Designing a minibinder for a DUF2513 domain-containing protein

The target, a DUF2513 domain-containing protein from Eubacteriales: MILNYDCFRDVLLYIEEQDNMKLNGDFKRIMLKDIKDHFSGKYTEEDVQYCVKNLFDGRFLEGLYSIDDNYKYENCKIYDVTFEGHKLAESIRPDSIWRKSKAKLKSVGISSINMISAVCVEVAKVAVTDPKFITDIANGIFK

The starting minibinder, 64 residues long: MREVHAIATREDGRWVLETDTSQFPPAILNGVDADEIESELRWFLSQIYPDEDLRIDVEITDAQ

Co-folded model of the target and the binder:
């Protein structure tokens, strides 16, 4: 199974957006089915499921999930995005930074979650220390 | 009524859950304390056995 990079980004950001919403004092719990339904028509169920599996394996999510050798997580409950998950999400949220990270990942063919995270965080760190990036923000060039 | 015996082992800051039912594959649970394991396991098992009353006995063990 090969990780779909854009699906991975979209799934993590979607989960992060949901855990910031409270209803009647309770945190919203996210089921795998909810994520599959949300991305229906854009990503296959298999791609979404594989992304969620990798996010759990990488310790970017808290929750309960089955250890299934066939990658079929038919039932899981996501409580929250971890500190490391939020850090990764921050690294991939800006489109310009994500395009750079995705290009590096594709050029080397990186597919392990730990290496994906390391590349994304490093690319974002380099980007925010670039004098041109700072100047572009000050001039309102980034969207 | 269905009785389920579960073993919860603490490993690398997470709980590894195993049961005596072949319908429950091993599972990872993180983000909860030991006293929350039964309620979360009940939620998971209720997906597998939706029309059954469940008696769940959780044994906490330490791992390496």
């Amino acid at each position: 199974m090969i990780l779909n990079y854009d699906c991975f980004r979209d799934v993590l950001l979607y989960i992060e957006e949901q855990d910031n919403m409270k209803l009647n004092g309770d945190f919203k719990r996210i089921m795998l089915k909810d994520i599959k339904d949300h991305f229906s028509g854009k990503y296959t169920e298999e791609d979404v499921q594989y992304c969620v599996k990798n996010l759990f394996d990488g310790r970017f999510l808290e929750g309960l999930y089955s250890i299934d050798d066939n990658y079929k997580y038919e039932n899981c409950k996501i409580y929250d995005v971890t500190f490391e998950g939020h850090k990764l999400a921050e690294s991939i949220r800006p489109d310009s930074i994500w395009r750079k990270s995705k290009a590096k990942l594709k050029s080397v063919g990186i597919s392990s979650i730990n290496m994906i995270s390391a590349v994304c965080v490093e690319v974002a760190k380099v980007a925010v220390t670039d004098p041109k990036f700072i100047t572009d923000i000050a001039n309102g060039i980034f969207k | 009524m269905r009785e389920v015996h579960a073993i919860a082992t603490r490993e690398d800051g997470r709980w590894v859950l195993e049961t005596d039912t072949s319908q429950f594959p091993p599972a990872i649970l993180n983000g909860v304390d030991a006293d929350e394991i039964e309620s979360e396991l009940r939620w998971f098992l209720s997906q597998i056995y939706p029309d059954e009353d469940l008696r769940i006995d959780v044994e906490i063990t330490d791992a390496q």

The site centres on a target strand running through Gly63, Leu64 and Tyr65, which pairs with the binder's third strand. Target Phe56 and Arg59 lie nearby, while target Met31, Lys77 and Tyr79 meet the binder's helix. Every structure and outcome here is computed, and nothing comes from a binding measurement. Each candidate carries mutations in the binder and is compared with the parent sequence, the best design so far.

1. What follows from Pro26Glu and Ala27Asp, when the proline packs against and shares a backbone hydrogen bond with target Ile67, and the alanine grazes the target strand? Predicted binding is reduced. No reliable binding mode emerges, perhaps because acidic groups are costly to shield from water where the strands meet.

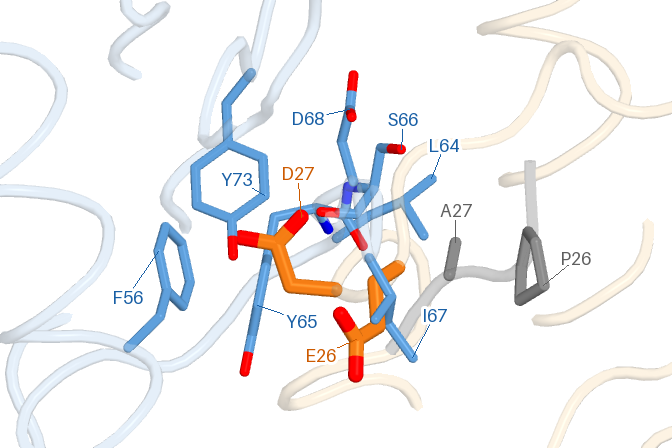
Pro26Glu and Ala27Asp overlaid on the parent pose near target Leu64 and Ile67, with old side chains gray, new ones orange and target residues blue. Each close-up shows one of several predicted models, with close polar atoms joined by dashes; the description keeps to bonds found in a majority of the models.

2. Binder Pro25 brushes target Ser66, Glu40 bonds to target Lys77 and Tyr79, and Trp43 lies against target Met31, Cys76 and Lys77. How do Pro25Tyr, Glu40Val and Trp43Phe fare? The modelled interface deteriorates, and the binder's placement becomes uncertain. Removing the salt bridge to Lys77 may contribute.

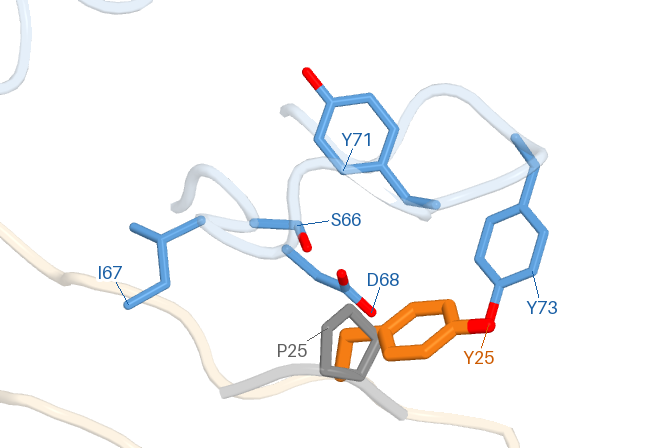
Pro25Tyr near target Ser66, Asp68 and Tyr73.

3. What about Asn30Ile with Leu41Ser? The asparagine touches target Glu62 and hydrogen-bonds to the target backbone at Leu61 and Gly63; the leucine has no lasting contact. Predicted binding is improved, and both mutations are carried forward. Ile30 keeps the backbone pairing with Gly63 and packs against target Phe56, Arg59 and Glu62. This patch probably prefers a nonpolar partner, although Ser41 may share the credit.

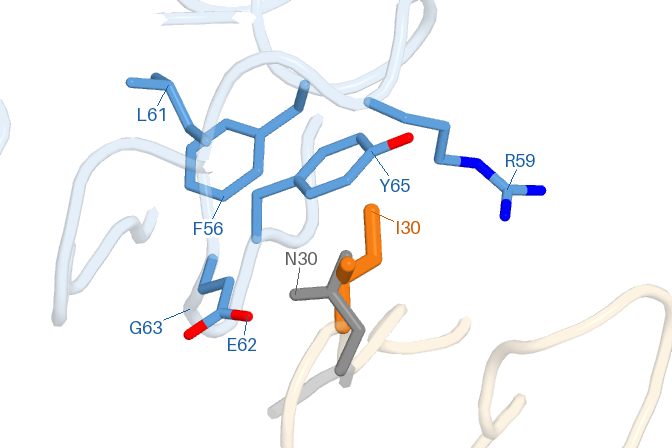
Asn30Ile among target Phe56, Arg59 and Glu62.

4. Binder Trp43 now rests on target Met31, Leu64 and Lys77, and Phe44 on target Leu64, Ser66 and Tyr73. What do Trp43Tyr and Phe44Met do? This candidate is predicted to bind much more weakly. It cannot be placed with confidence, so we can only suspect that the original rings cover this surface better.

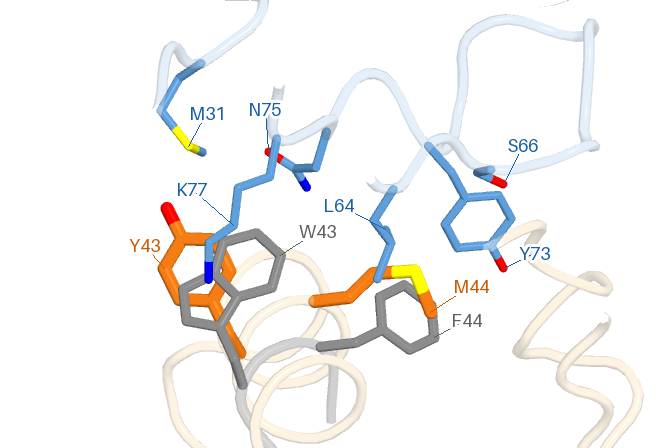
Trp43Tyr and Phe44Met facing target Met31, Leu64 and Tyr73.

5. What if we combine Ile28Phe, Glu40Met and Phe44Tyr? The isoleucine pairs with target Tyr65, the glutamate bonds to target Lys77 and Tyr79, and the phenylalanine covers target Leu64. The modelled interface deteriorates sharply, leaving no dependable arrangement. Added bulk and the lost charge are both plausible causes.

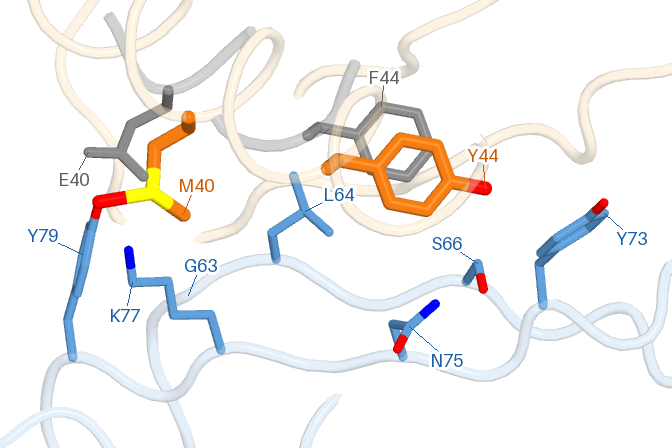
Glu40Met and Phe44Tyr near target Leu64, Lys77 and Tyr79.

6. Ile28Leu and Phe44Leu keep nonpolar side chains at the positions touching target Tyr65 and Leu64. Does shape matter? Predicted binding is greatly reduced, and the binder finds no convincing position. Being hydrophobic is apparently not enough at one or both sites.

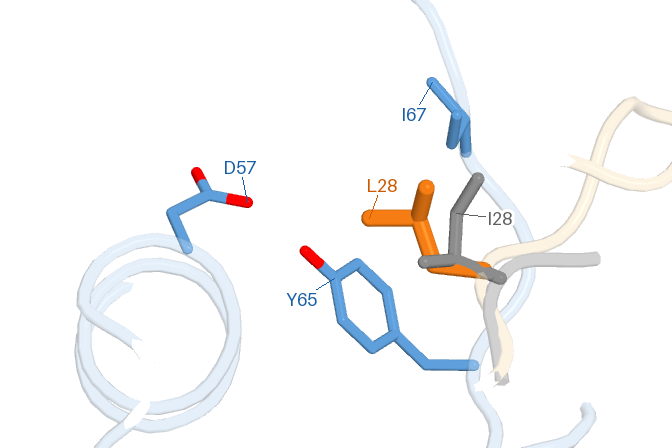
Ile28Leu beside target Tyr65 and Ile67.

7. Binder Gly13 just reaches target Arg59, while Ile30 sits against target Phe56, Arg59 and Glu62. Where do Gly13Tyr and Ile30Met take us? The candidate is predicted to bind more weakly. Tyr13 leans on Arg59, but Met30 retains only its backbone bond, and binder Asp12 loses its bond to Arg59. Flexible methionine may fill the patch less well than isoleucine.

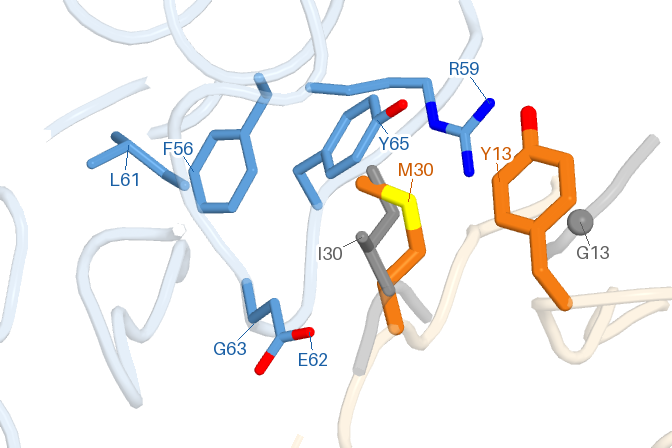
Gly13Tyr and Ile30Met near target Phe56, Arg59 and Glu62.

8. What would you expect from Trp15Phe, Pro26Thr and Asp33Pro? Of the old residues, only Pro26 has a steady contact, a backbone hydrogen bond to target Ser66. The modelled interface improves, and all three mutations join the parent sequence. Thr26 keeps that bond and adds packing and backbone pairing with target Ile67. Threonine suits extended backbones and may lengthen the pairing, though its effect is not isolated.

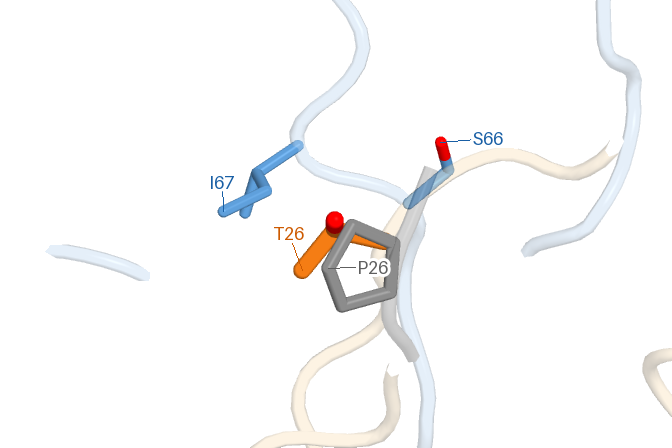
Pro26Thr beside target Ser66 and Ile67.

9. Binder Arg14 lies near the similarly charged target Arg59, Leu29 touches target Leu64, and Ile30 covers the target's Phe56 patch. How do Arg14Tyr, Leu29Tyr and Ile30His compare? Predicted binding is strongly reduced. Tyr14 skims Arg59 and Tyr29 still meets Leu64. His30 hydrogen-bonds to Arg59 but leaves Phe56, and binder Asp12 lets go of Arg59. These losses may outweigh any relief from charge repulsion.

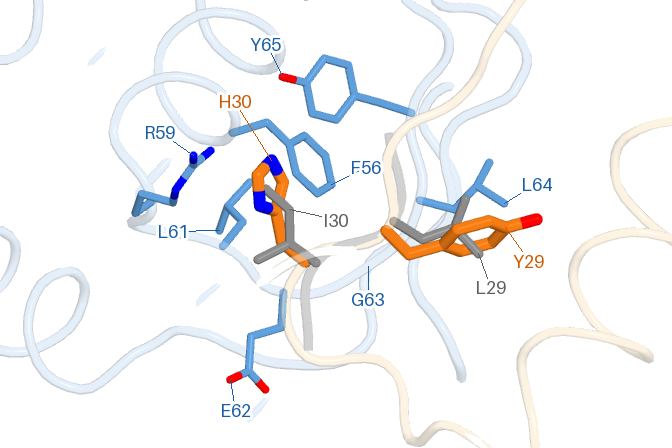
Leu29Tyr and Ile30His near target Phe56, Arg59 and Leu64.

10. What does Phe44Leu do alone, replacing a ring that rests on target Leu64 and Ser66? The modelled interface deteriorates. Leucine keeps Leu64 and trades Ser66 for target Tyr65 and Asn75, so it still makes contact, but a broad, flat ring probably fits better.

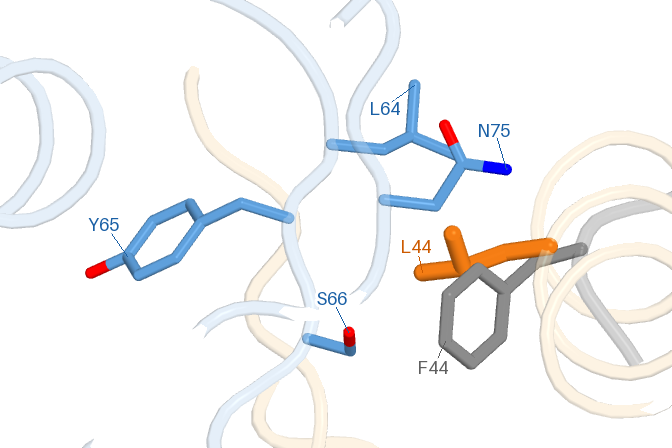
Phe44Leu near target Leu64, Ser66 and Asn75.

11. And Pro25Ser, Leu29Phe and Phe44Tyr, where the proline packs against target Asp68 and Tyr73 and the other two share target Leu64? This candidate is predicted to bind far more weakly. Both new rings reach Leu64, but Ser25 only grazes Asp68, and binder Thr26 loses its bond to target Ser66. A looser loop could be responsible, as could poorly fitting rings.

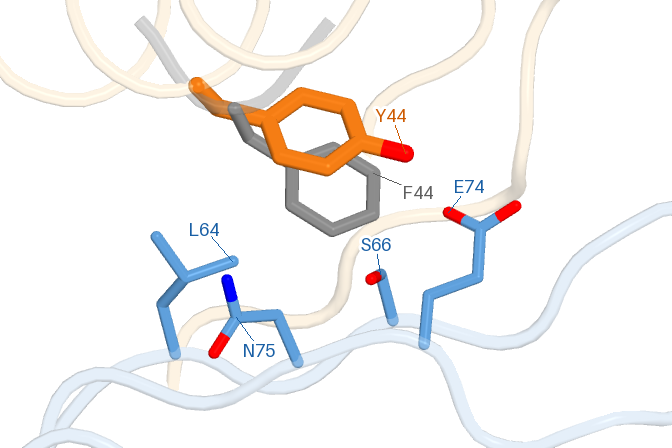
Phe44Tyr near target Leu64, Ser66 and Asn75.

12. Binder Val32 touches target Gly63 and Tyr79, and Ile48 touches target Tyr73. What comes of enlarging them with Val32Tyr and Ile48Trp? Predicted binding is reduced. Tyr32 exchanges Tyr79 for target Leu64, Trp48 meets target Tyr71 instead, and binder Glu40 loses its hold on Tyr79. The larger rings may disturb neighbouring contacts.

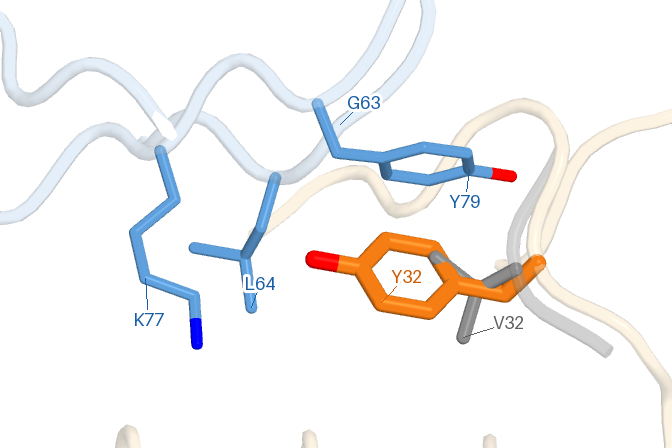
Val32Tyr near target Gly63, Leu64 and Tyr79.

13. What happens with Arg14Tyr, Ile30Val and Glu40Ser, which replace the residues facing target Arg59, Phe56 and Lys77, respectively? The modelled interface deteriorates. Tyr14 makes no lasting contact, Val30 keeps only its backbone bond, and Ser40 bonds to target Tyr79 but forms no salt bridge. Valine and serine seem too short to do their predecessors' work.

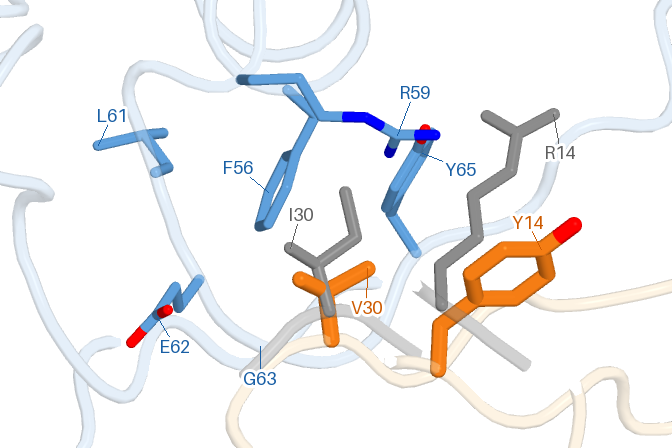
Arg14Tyr and Ile30Val near target Phe56, Arg59 and Gly63.

14. Does Asp53Arg make a difference, at a loop position with no steady target contact? The candidate is predicted to bind more tightly and becomes the parent sequence. Arg53 has no steady partner either, so the contacts do not explain the gain.

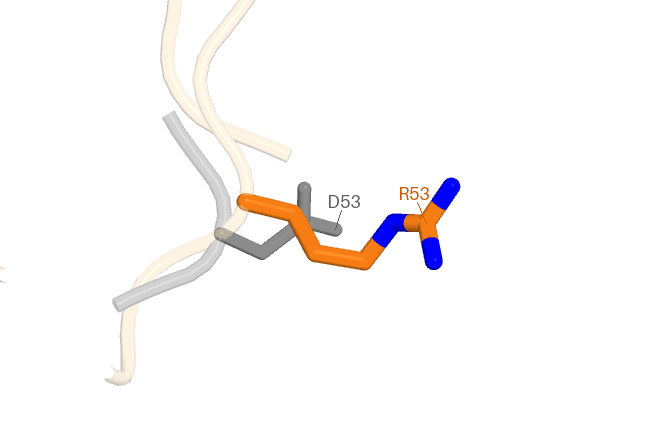
Asp53Arg, with no target residue close enough to show.

15. Binder Ile28 lies along target Tyr65, and Phe44 spans target Leu64, Ser66 and Tyr73. What do Ile28Val and Phe44Val bring? Predicted binding is greatly reduced. Val28 preserves the Tyr65 contacts, whereas Val44 reaches only Leu64, making the missing ring the likelier cause.

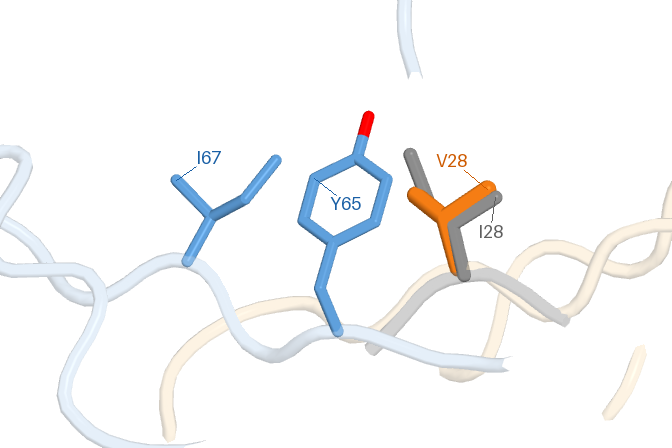
Ile28Val beside target Tyr65 and Ile67.

16. Val32Leu adds one carbon to a side chain touching target Gly63 and Tyr79. Which way does it go? The modelled interface deteriorates markedly. Leu32 leaves Gly63, and binder Pro33 and Glu36 lose Tyr79, although contacts with target Ile67 appear elsewhere. Compact valine probably lets this loop sit closer.

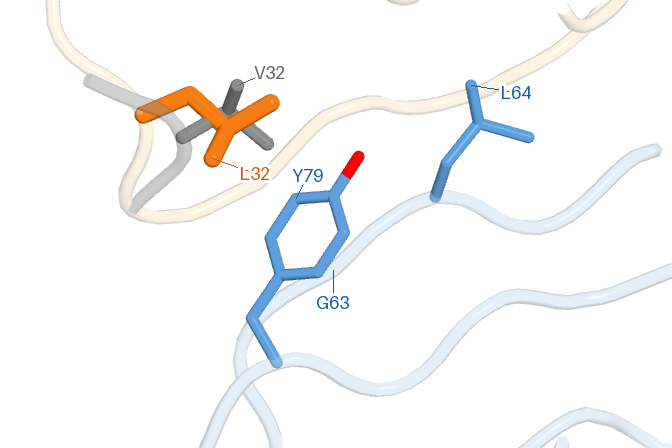
Val32Leu near target Gly63, Leu64 and Tyr79.

17. How does Leu29Asp play out, given that the leucine rests against target Leu64? The candidate is predicted to bind much more weakly, with no trustworthy geometry to inspect. Putting a charge against a nonpolar side chain is the likely penalty.

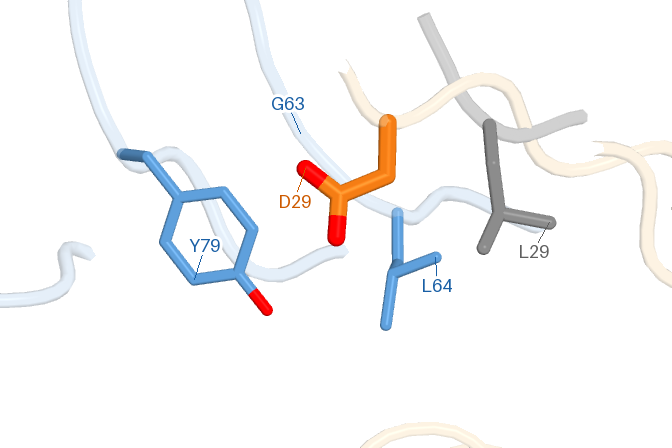
Leu29Asp near target Gly63, Leu64 and Tyr79.

18. What of Arg14Ser and Glu40Trp, which replace the positive charge near target Arg59 and the partner of target Lys77 and Tyr79? Predicted binding is severely reduced. The binding mode is unresolved, but every candidate that replaces Glu40 has done worse, suggesting that its salt bridge matters even though it is never tested alone.

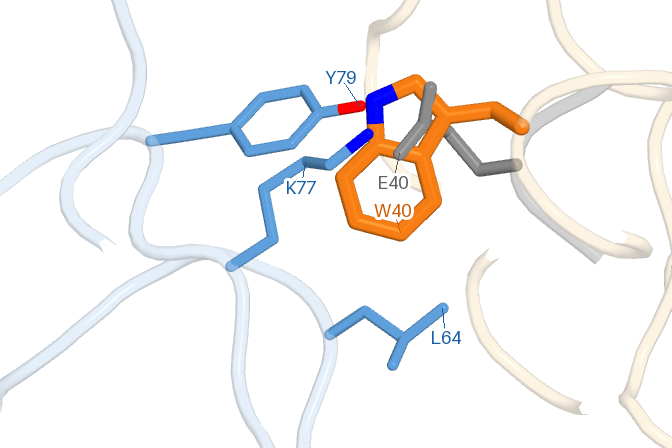
Glu40Trp overlaid on the parent pose near target Lys77 and Tyr79.

19. Binder Phe24 only brushes target Tyr71. What does Phe24Gln change? The modelled interface deteriorates substantially. Gln24 has no stable contact, binder Pro25 loses target Tyr71 and Tyr73, and binder Ala27 loses target Leu64, despite gains elsewhere. The phenylalanine may hold its loop in shape.

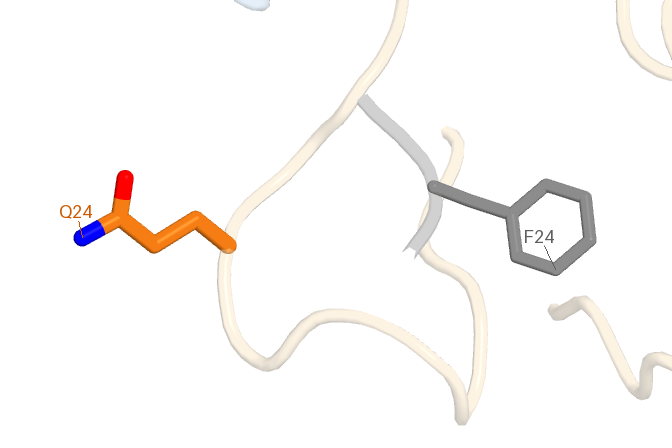
Phe24Gln, with the old binder overlaid on the new pose and no target residue close enough to show.

The best design overall is candidate 14: MREVHAIATREDGRFVLETDTSQFPTAILIGVPADEIESESRWFLSQIYPDERLRIDVEITDAQ

It carries Trp15Phe, Pro26Thr, Asn30Ile, Asp33Pro, Leu41Ser and Asp53Arg. Its interface is modelled with confidence, and it is predicted to bind far more tightly than the starting design.

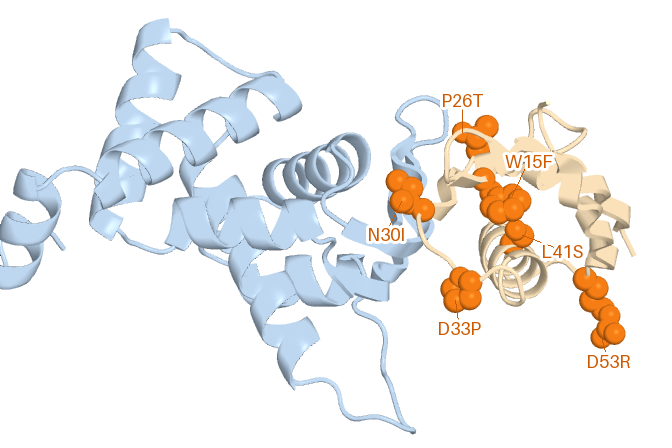
The final complex, with the target pale blue, the binder pale orange and side chains that differ from the start as orange spheres.

What, then, does this target want? The predictions favor a binder strand paired with target Gly63 and Tyr65 and carrying well-fitted nonpolar side chains: Ile28 against target Tyr65, Leu29 against target Leu64, and Ile30 against target Phe56 and Arg59. Before the strand they favor Phe24, Pro25 and Thr26, and after it a compact Val32. On the helix they favor acidic Glu40 for target Lys77 and Tyr79, aromatic Trp43 for target Met31 and Lys77, and the ring of Phe44 over target Leu64.

Single mutations give the clearest predicted warnings: avoid glutamine at binder position 24, aspartate at 29, and leucine at 32 or 44. Arg53 is favored on its own, for reasons the contacts leave open. The preferences at binder positions 25, 26, 28, 30, 40 and 43 rest on combined mutations and are less certain.